Q: The target is a CBS domain containing protein from Shewanella.

Target sequence: MPIIIADIMCTRVVTVEMDDRLTVAKDIFEQANFHHLLVLDEYKLEGVLSERDLLRAISPNLGNGAETSKDLETLQKRIHQVMTRNPVTVAPYVSLDVASRTLLEHNIGCLPVLENGDLVGIVTWKDLLRAYCAHNEVNQSEC

Starting minibinder: SKSPEELGFDRAELLRATGLKGEVIAVEEDYYDPKDRNYHFILIIYDPETGTVRRIKLFVRLPPQ

The predicted pose of the binder on its target:
């Protein structure tokens, strides 16, 4: 039987809001072992913010001796100004192979999982690799 | 309706679910949204190493009973 995304996706997800400042996301990513945040507006999925998107949007001078007040202002940008809108998503019943092909085709590392328009989880390329390494074992995903 | 503890989510389990360091010192929201059928939490997490307090949003899809 094929492994489906529902069997490996993460169902416990830290999220941020569209109007949060980038400071909020930066603080989360500094602690986390995950590199993507789902962006919600009133519990509806609006986008994805990757750690890479964050790093591209903030000054490289933050936290070093060249830092100025203009550098600090880059943290005041809103998440919706930086996030990927209309993210590519998958349904929970699609196979591991379909999800993997989707990541490769769109050159992305993260898929929000939607069922009938409702957010039900997230799956990343590391989750997919972990599932492949487990030799078709069906396990709850780790985040 | 049900508390996080009655659903099997005490504060230590909620912290573990976030993957963040520190200690959950308050739960400002534990709301089930029938529209998306998930639980939504707002957690206040204290990090004793930095002395900081963070307000963290977490959604959880519970397994079937």

Every structure and binding effect discussed here is computed, not measured.

What happens when the binder's alanine 17 goes to glutamate and lysine 21 to histidine?

A: The pair is predicted to weaken binding, so the starting design remains the reference. Glu17, in the first helix, forms a salt bridge with target Arg12, but binder Glu13 loses its own, suggesting a mere exchange. His21 rests against target Gln31 without the old backbone hydrogen bond.

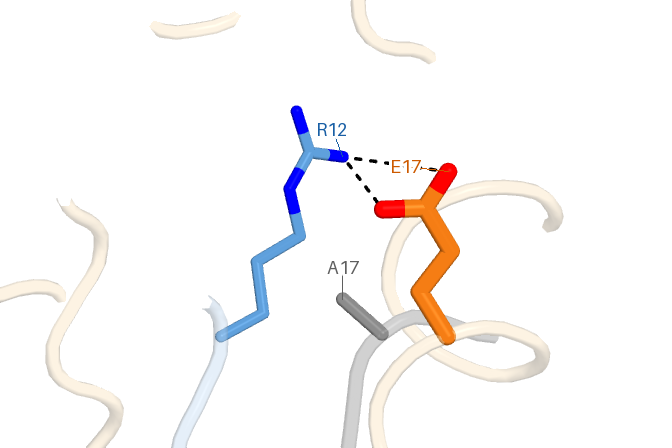
Alanine 17 to glutamate beside target Arg12, with the old side chain gray, the new one orange and target residues blue. Only one of the repeated predictions is pictured each time, with dashes for its possible hydrogen bonds; the text counts only contacts that most of the models share.

Q: What about serine 1 to glycine with arginine 61 to glutamate?

A: This is computed to be strongly unfavorable, and no reliable pose emerges. Ser1 had no lasting contact, whereas Arg61, on the third strand, touched target Thr11 and Val120 and paired with Glu115. Putting a negative charge there is the likelier cause.

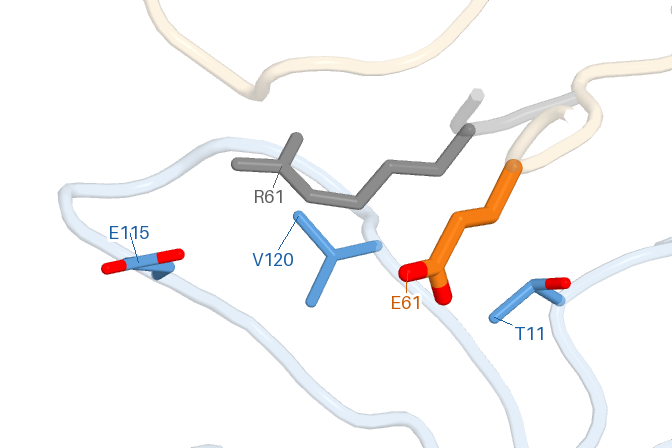
Arginine 61 to glutamate, with target Thr11, Glu115 and Val120.

Q: And lysine 21 to threonine with phenylalanine 59 to leucine?

A: A much weaker binder is expected. Thr21 still hydrogen-bonds to target Gln31. Leu59 keeps the third strand's backbone bond to target Val13, but trades the ring's packing against Val13, Leu119 and Val120 for Thr15 and Leu40, probably leaving that hydrophobic patch poorly covered.

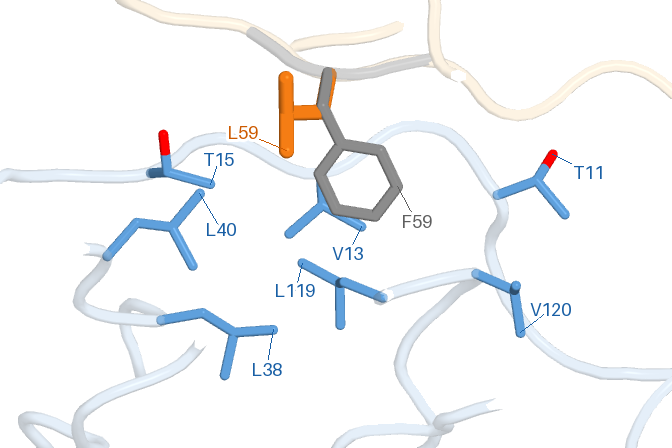
Phenylalanine 59 to leucine, with target Val13, Thr15, Leu40, Leu119 and Val120.

Q: How does aspartate 33 to glutamate fare with leucine 58 to proline?

A: It is predicted to weaken binding greatly, leaving no dependable pose. Asp33 had no steady contact, while Leu58 lay against target Val13 and Val14. Proline lacks a backbone NH and may distort the strand that pairs with the target.

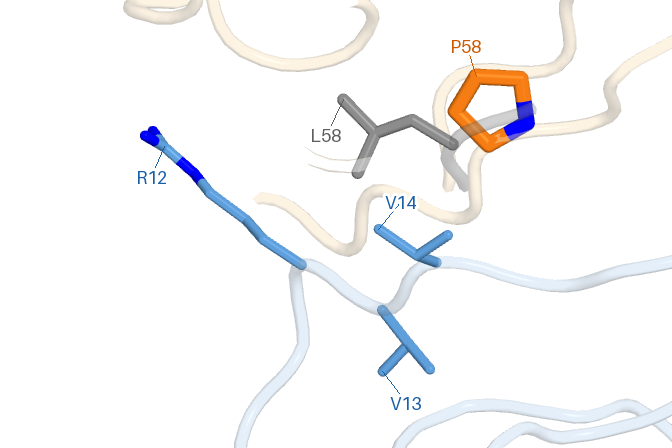
Leucine 58 to proline, with target Arg12, Val13 and Val14.

Q: What of leucine 20 to methionine with lysine 57 to arginine?

A: These are predicted to strengthen binding, and the mutant becomes the reference. In its loop, flexible Met20 reaches target Ile28 and Gln31, where leucine touched Gln31 and Ala32. Arg57 keeps the backbone bond to target Thr15 and contact with Glu17, though not the salt bridge. Binder Arg54 also gains contact with target Asp27. Better hydrophobic packing may help, but neither mutation is isolated.

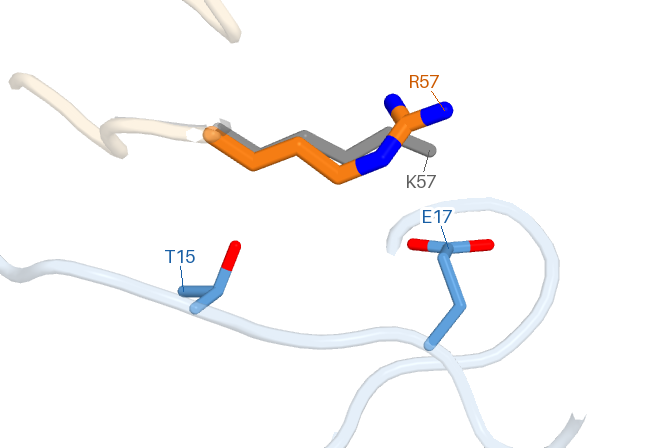
Lysine 57 to arginine, with target Thr15 and Glu17.

Q: What does glutamate 13 to isoleucine do alongside phenylalanine 59 to methionine?

A: The combination is computed to be unfavorable. Ile13 cannot form the salt bridge with target Arg12 and only grazes it. Met59 holds target Val13 and Leu119 but loses Val120. Either loss could matter.

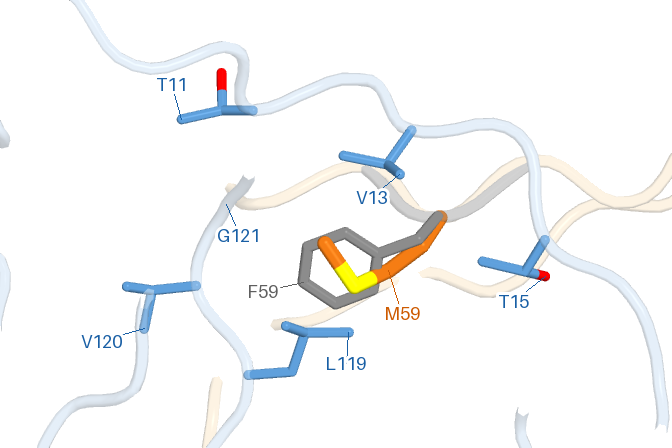
Phenylalanine 59 to methionine, with target Val13, Leu119 and Val120.

Q: Suppose phenylalanine 9 goes to lysine and valine 60 to asparagine?

A: Predicted binding weakens sharply. Lys9 loses the loop's faint contact with target Arg12, while Asn60 keeps valine's contact with that arginine and adds a hydrogen bond. This hardly explains the drop; the two hydrophobic residues might support the binder's own fold.

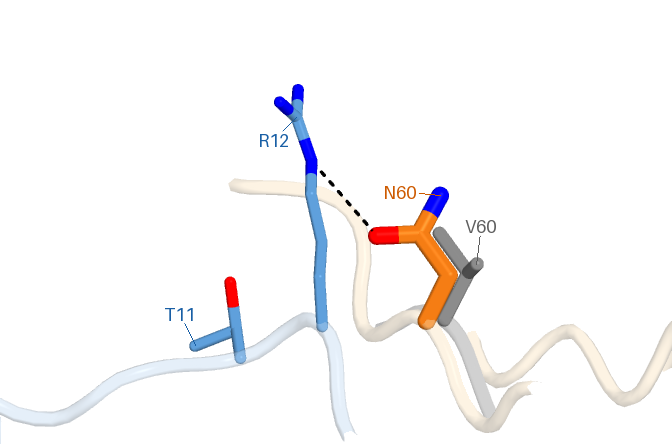
Valine 60 to asparagine, with target Thr11 and Arg12.

Q: And phenylalanine 9 to asparagine with glycine 19 to arginine?

A: That mutant is expected to be a far weaker binder. Asn9 leaves target Arg12, and Arg19 leans on target Phe34, where glycine skimmed Gln31 and Ala32. The loop may need glycine's flexibility, or losing Phe9 may be responsible.

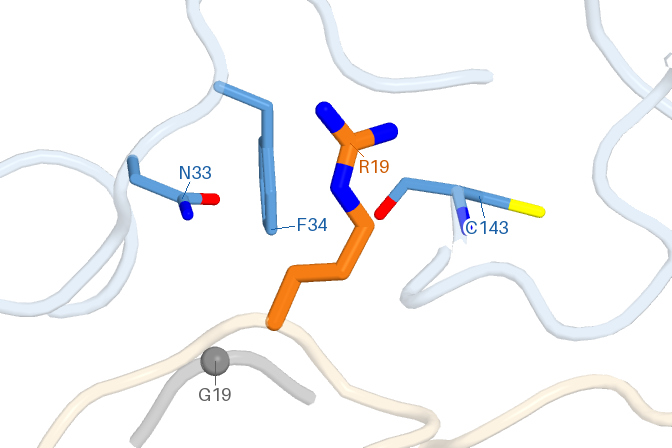
Glycine 19 to arginine, with target Asn33 and Phe34.

Q: What about methionine 20 back to leucine, with arginine 54 to glutamine?

A: This is predicted to weaken binding. Leu20 gives up target Ile28 for Ala32. Gln54, on the third strand, hydrogen-bonds to target Gln31 but loses arginine's salt bridge with Asp27. Both contacts with this target helix may be useful.

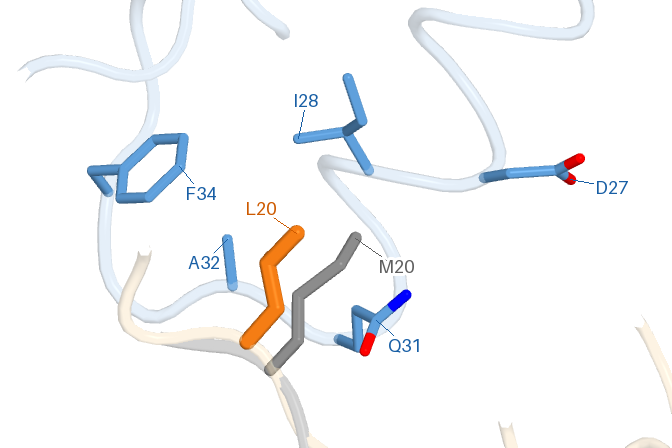
Methionine 20 to leucine, with target Ile28, Gln31 and Ala32.

Q: How about tyrosine 31 to valine with aspartate 36 to threonine?

A: The pair is computed to be favorable and is carried forward as the reference. Val31, on the first strand, touches target Tyr43 as the tyrosine did. Loop residue Asp36 sat close to target Asp118; neutral Thr36 keeps the contact, plausibly relieving charge repulsion.

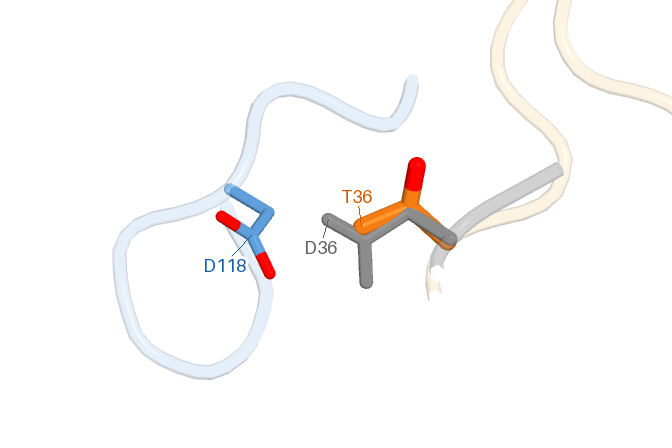
Aspartate 36 to threonine, with target Asp118.

Q: What follows from asparagine 38 to phenylalanine with phenylalanine 59 to leucine?

A: A weaker binder is expected. On the second strand, Phe38 covers target Leu119 and Val120 but sacrifices asparagine's hydrogen bond to the Leu119 backbone. Leu59 again shifts toward target Thr15 and Leu40, and the new ring apparently does not compensate.

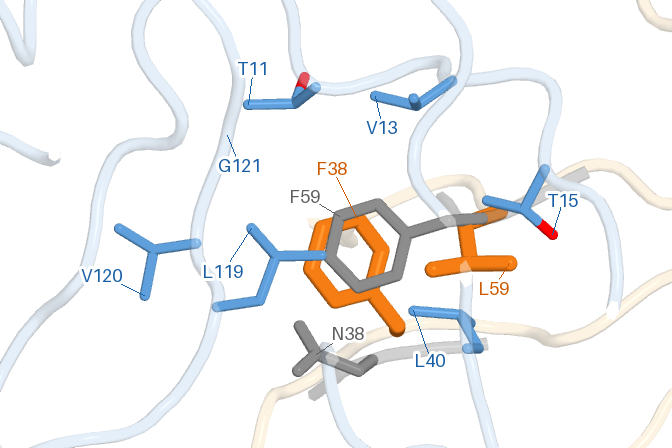
Phenylalanine 59 to leucine and asparagine 38 to phenylalanine, with target Val13, Leu40, Leu119 and Val120.

Q: And phenylalanine 9 to aspartate with glutamate 29 to phenylalanine?

A: The computed effect is very unfavorable. Asp9 makes no steady contact. Phe29, on the first strand, loses the hydrogen bond to target Tyr43, although binder Asp30 supplies one instead. The contacts explain little, but removing Phe9 again accompanies a large drop.

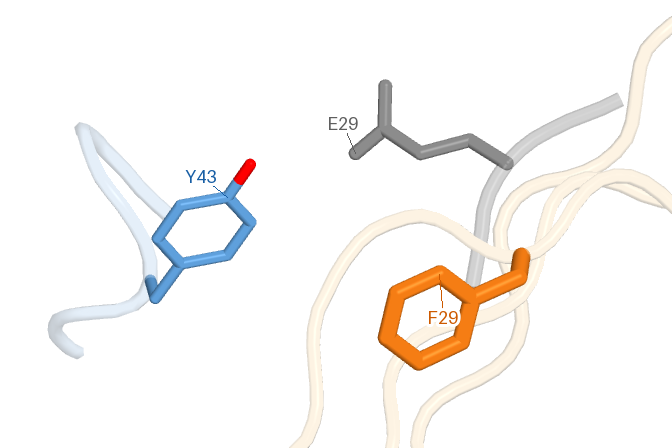
Glutamate 29 to phenylalanine, with target Tyr43.

Q: What about threonine 18 to serine, with valine 31 back to tyrosine?

A: Predicted binding is essentially unchanged, and the reference stays. Ser18, in the helix, brushes target Val14 and Phe34 much as threonine did, and either residue at 31 meets target Tyr43. This hints that Thr36 supplied the earlier gain.

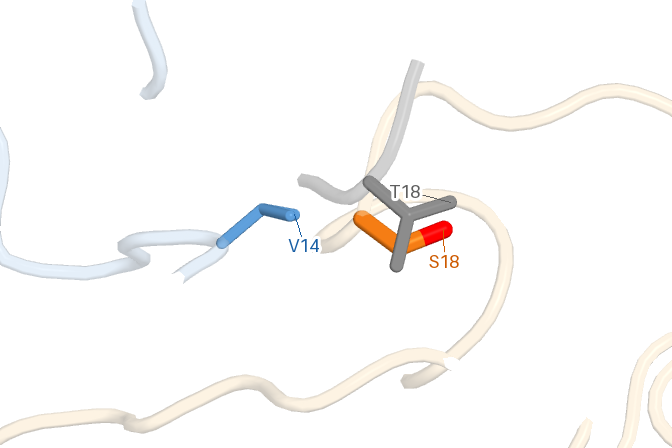
Threonine 18 to serine, with target Val14.

Q: How does phenylalanine 59 to tryptophan do with arginine 61 to threonine?

A: It is predicted to weaken binding. Trp59 adds target Leu40, Tyr43 and a hydrogen bond to the Leu119 backbone, but loses Val120. Thr61 hydrogen-bonds to the target's Val120 backbone yet forfeits the Glu115 salt bridge, which the new contacts may not repay.

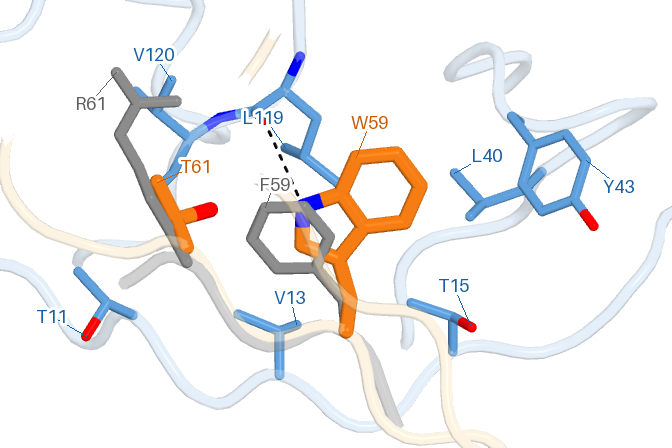
Phenylalanine 59 to tryptophan and arginine 61 to threonine, with target Thr11, Leu40, Tyr43, Leu119 and Val120.

Q: What of glutamate 13 to valine with isoleucine 56 to tyrosine?

A: Expect a far weaker binder. Val13 loses the salt bridge to target Arg12. Tyr56, on the third strand, keeps target Ile28 and hydrogen-bonds to Asp27 and Gln31, but abandons Val14. A large polar ring may suit this hydrophobic spot poorly.

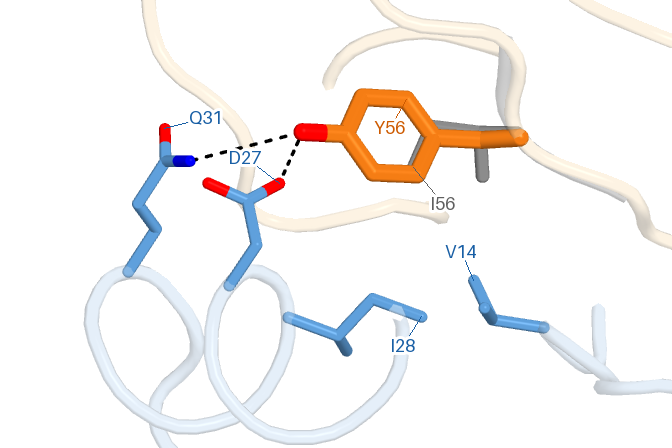
Isoleucine 56 to tyrosine, with target Val14, Asp27, Ile28 and Gln31.

Q: And arginine 57 to tryptophan with phenylalanine 59 to isoleucine?

A: These are computed to be unfavorable. Both keep their backbone bonds, and Trp57 hydrogen-bonds to target Glu17. Ile59, however, packs against target Thr15 instead of Val13, Leu119 and Val120, which is the likelier cost.

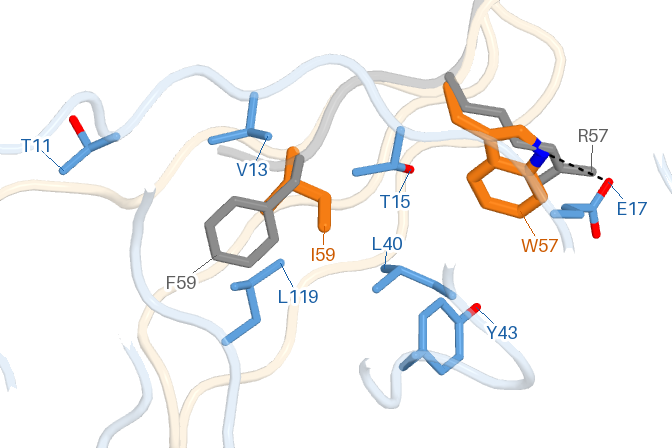
Phenylalanine 59 to isoleucine and arginine 57 to tryptophan, with target Val13, Thr15, Glu17 and Leu119.

Q: What about glycine 19 to tyrosine with leucine 58 to phenylalanine?

A: They are predicted to weaken binding considerably. Tyr19 lies against target Asn33 and Phe34, and Phe58 adds target Arg12 to Val13 and Val14. Meanwhile binder Met20 loses target Ile28, so the added bulk may displace the loop.

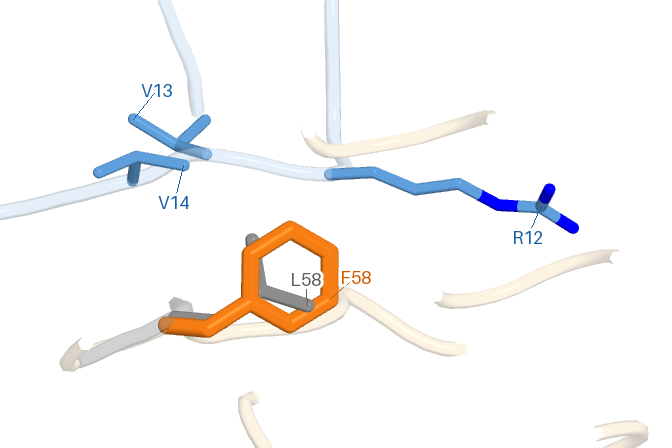
Leucine 58 to phenylalanine, with target Arg12, Val13 and Val14.

Q: Which design is best overall?

A: The one carrying leucine 20 to methionine, lysine 57 to arginine, tyrosine 31 to valine and aspartate 36 to threonine. It is expected to be a much stronger binder than the start, with a confidently modelled interface.

Final sequence: SKSPEELGFDRAELLRATGMKGEVIAVEEDVYDPKTRNYHFILIIYDPETGTVRRIRLFVRLPPQ

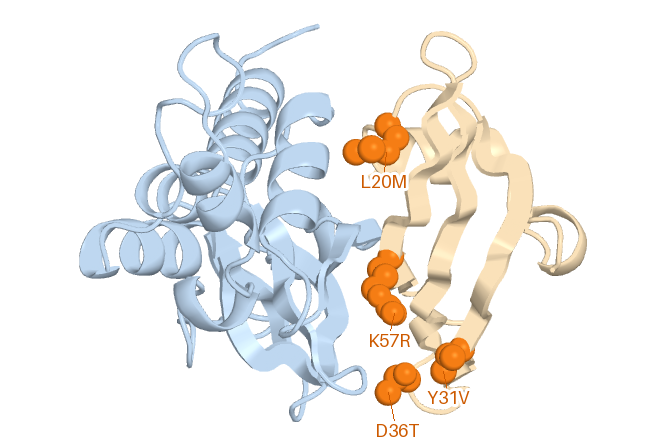
The final complex, with the target pale blue, the binder pale orange and side chains that differ from the start as orange spheres.

Q: What does this target want from a binder?

A: The predictions favor a strand whose residues 57, 59 and 61 pair backbones with target Thr15, Val13 and Thr11. Phe59 covers target Val13, Leu119 and Val120, while aliphatic Ile56, Leu58 and Met20 cover the surface around target Val14 and Ile28. Around these, they favor complementary charges: binder Glu13 for target Arg12, Arg54 for Asp27 and Arg61 for Glu115. Binder Asn38 bonds to the target's Leu119 backbone, and a neutral residue at 36 suits target Asp118.

They disfavor proline in the pairing strand, acids facing target acids, bulk at binder positions 19, 56 and 58, and replacing Phe9 or Phe59. Because mutations come in pairs, these individual preferences remain inferences.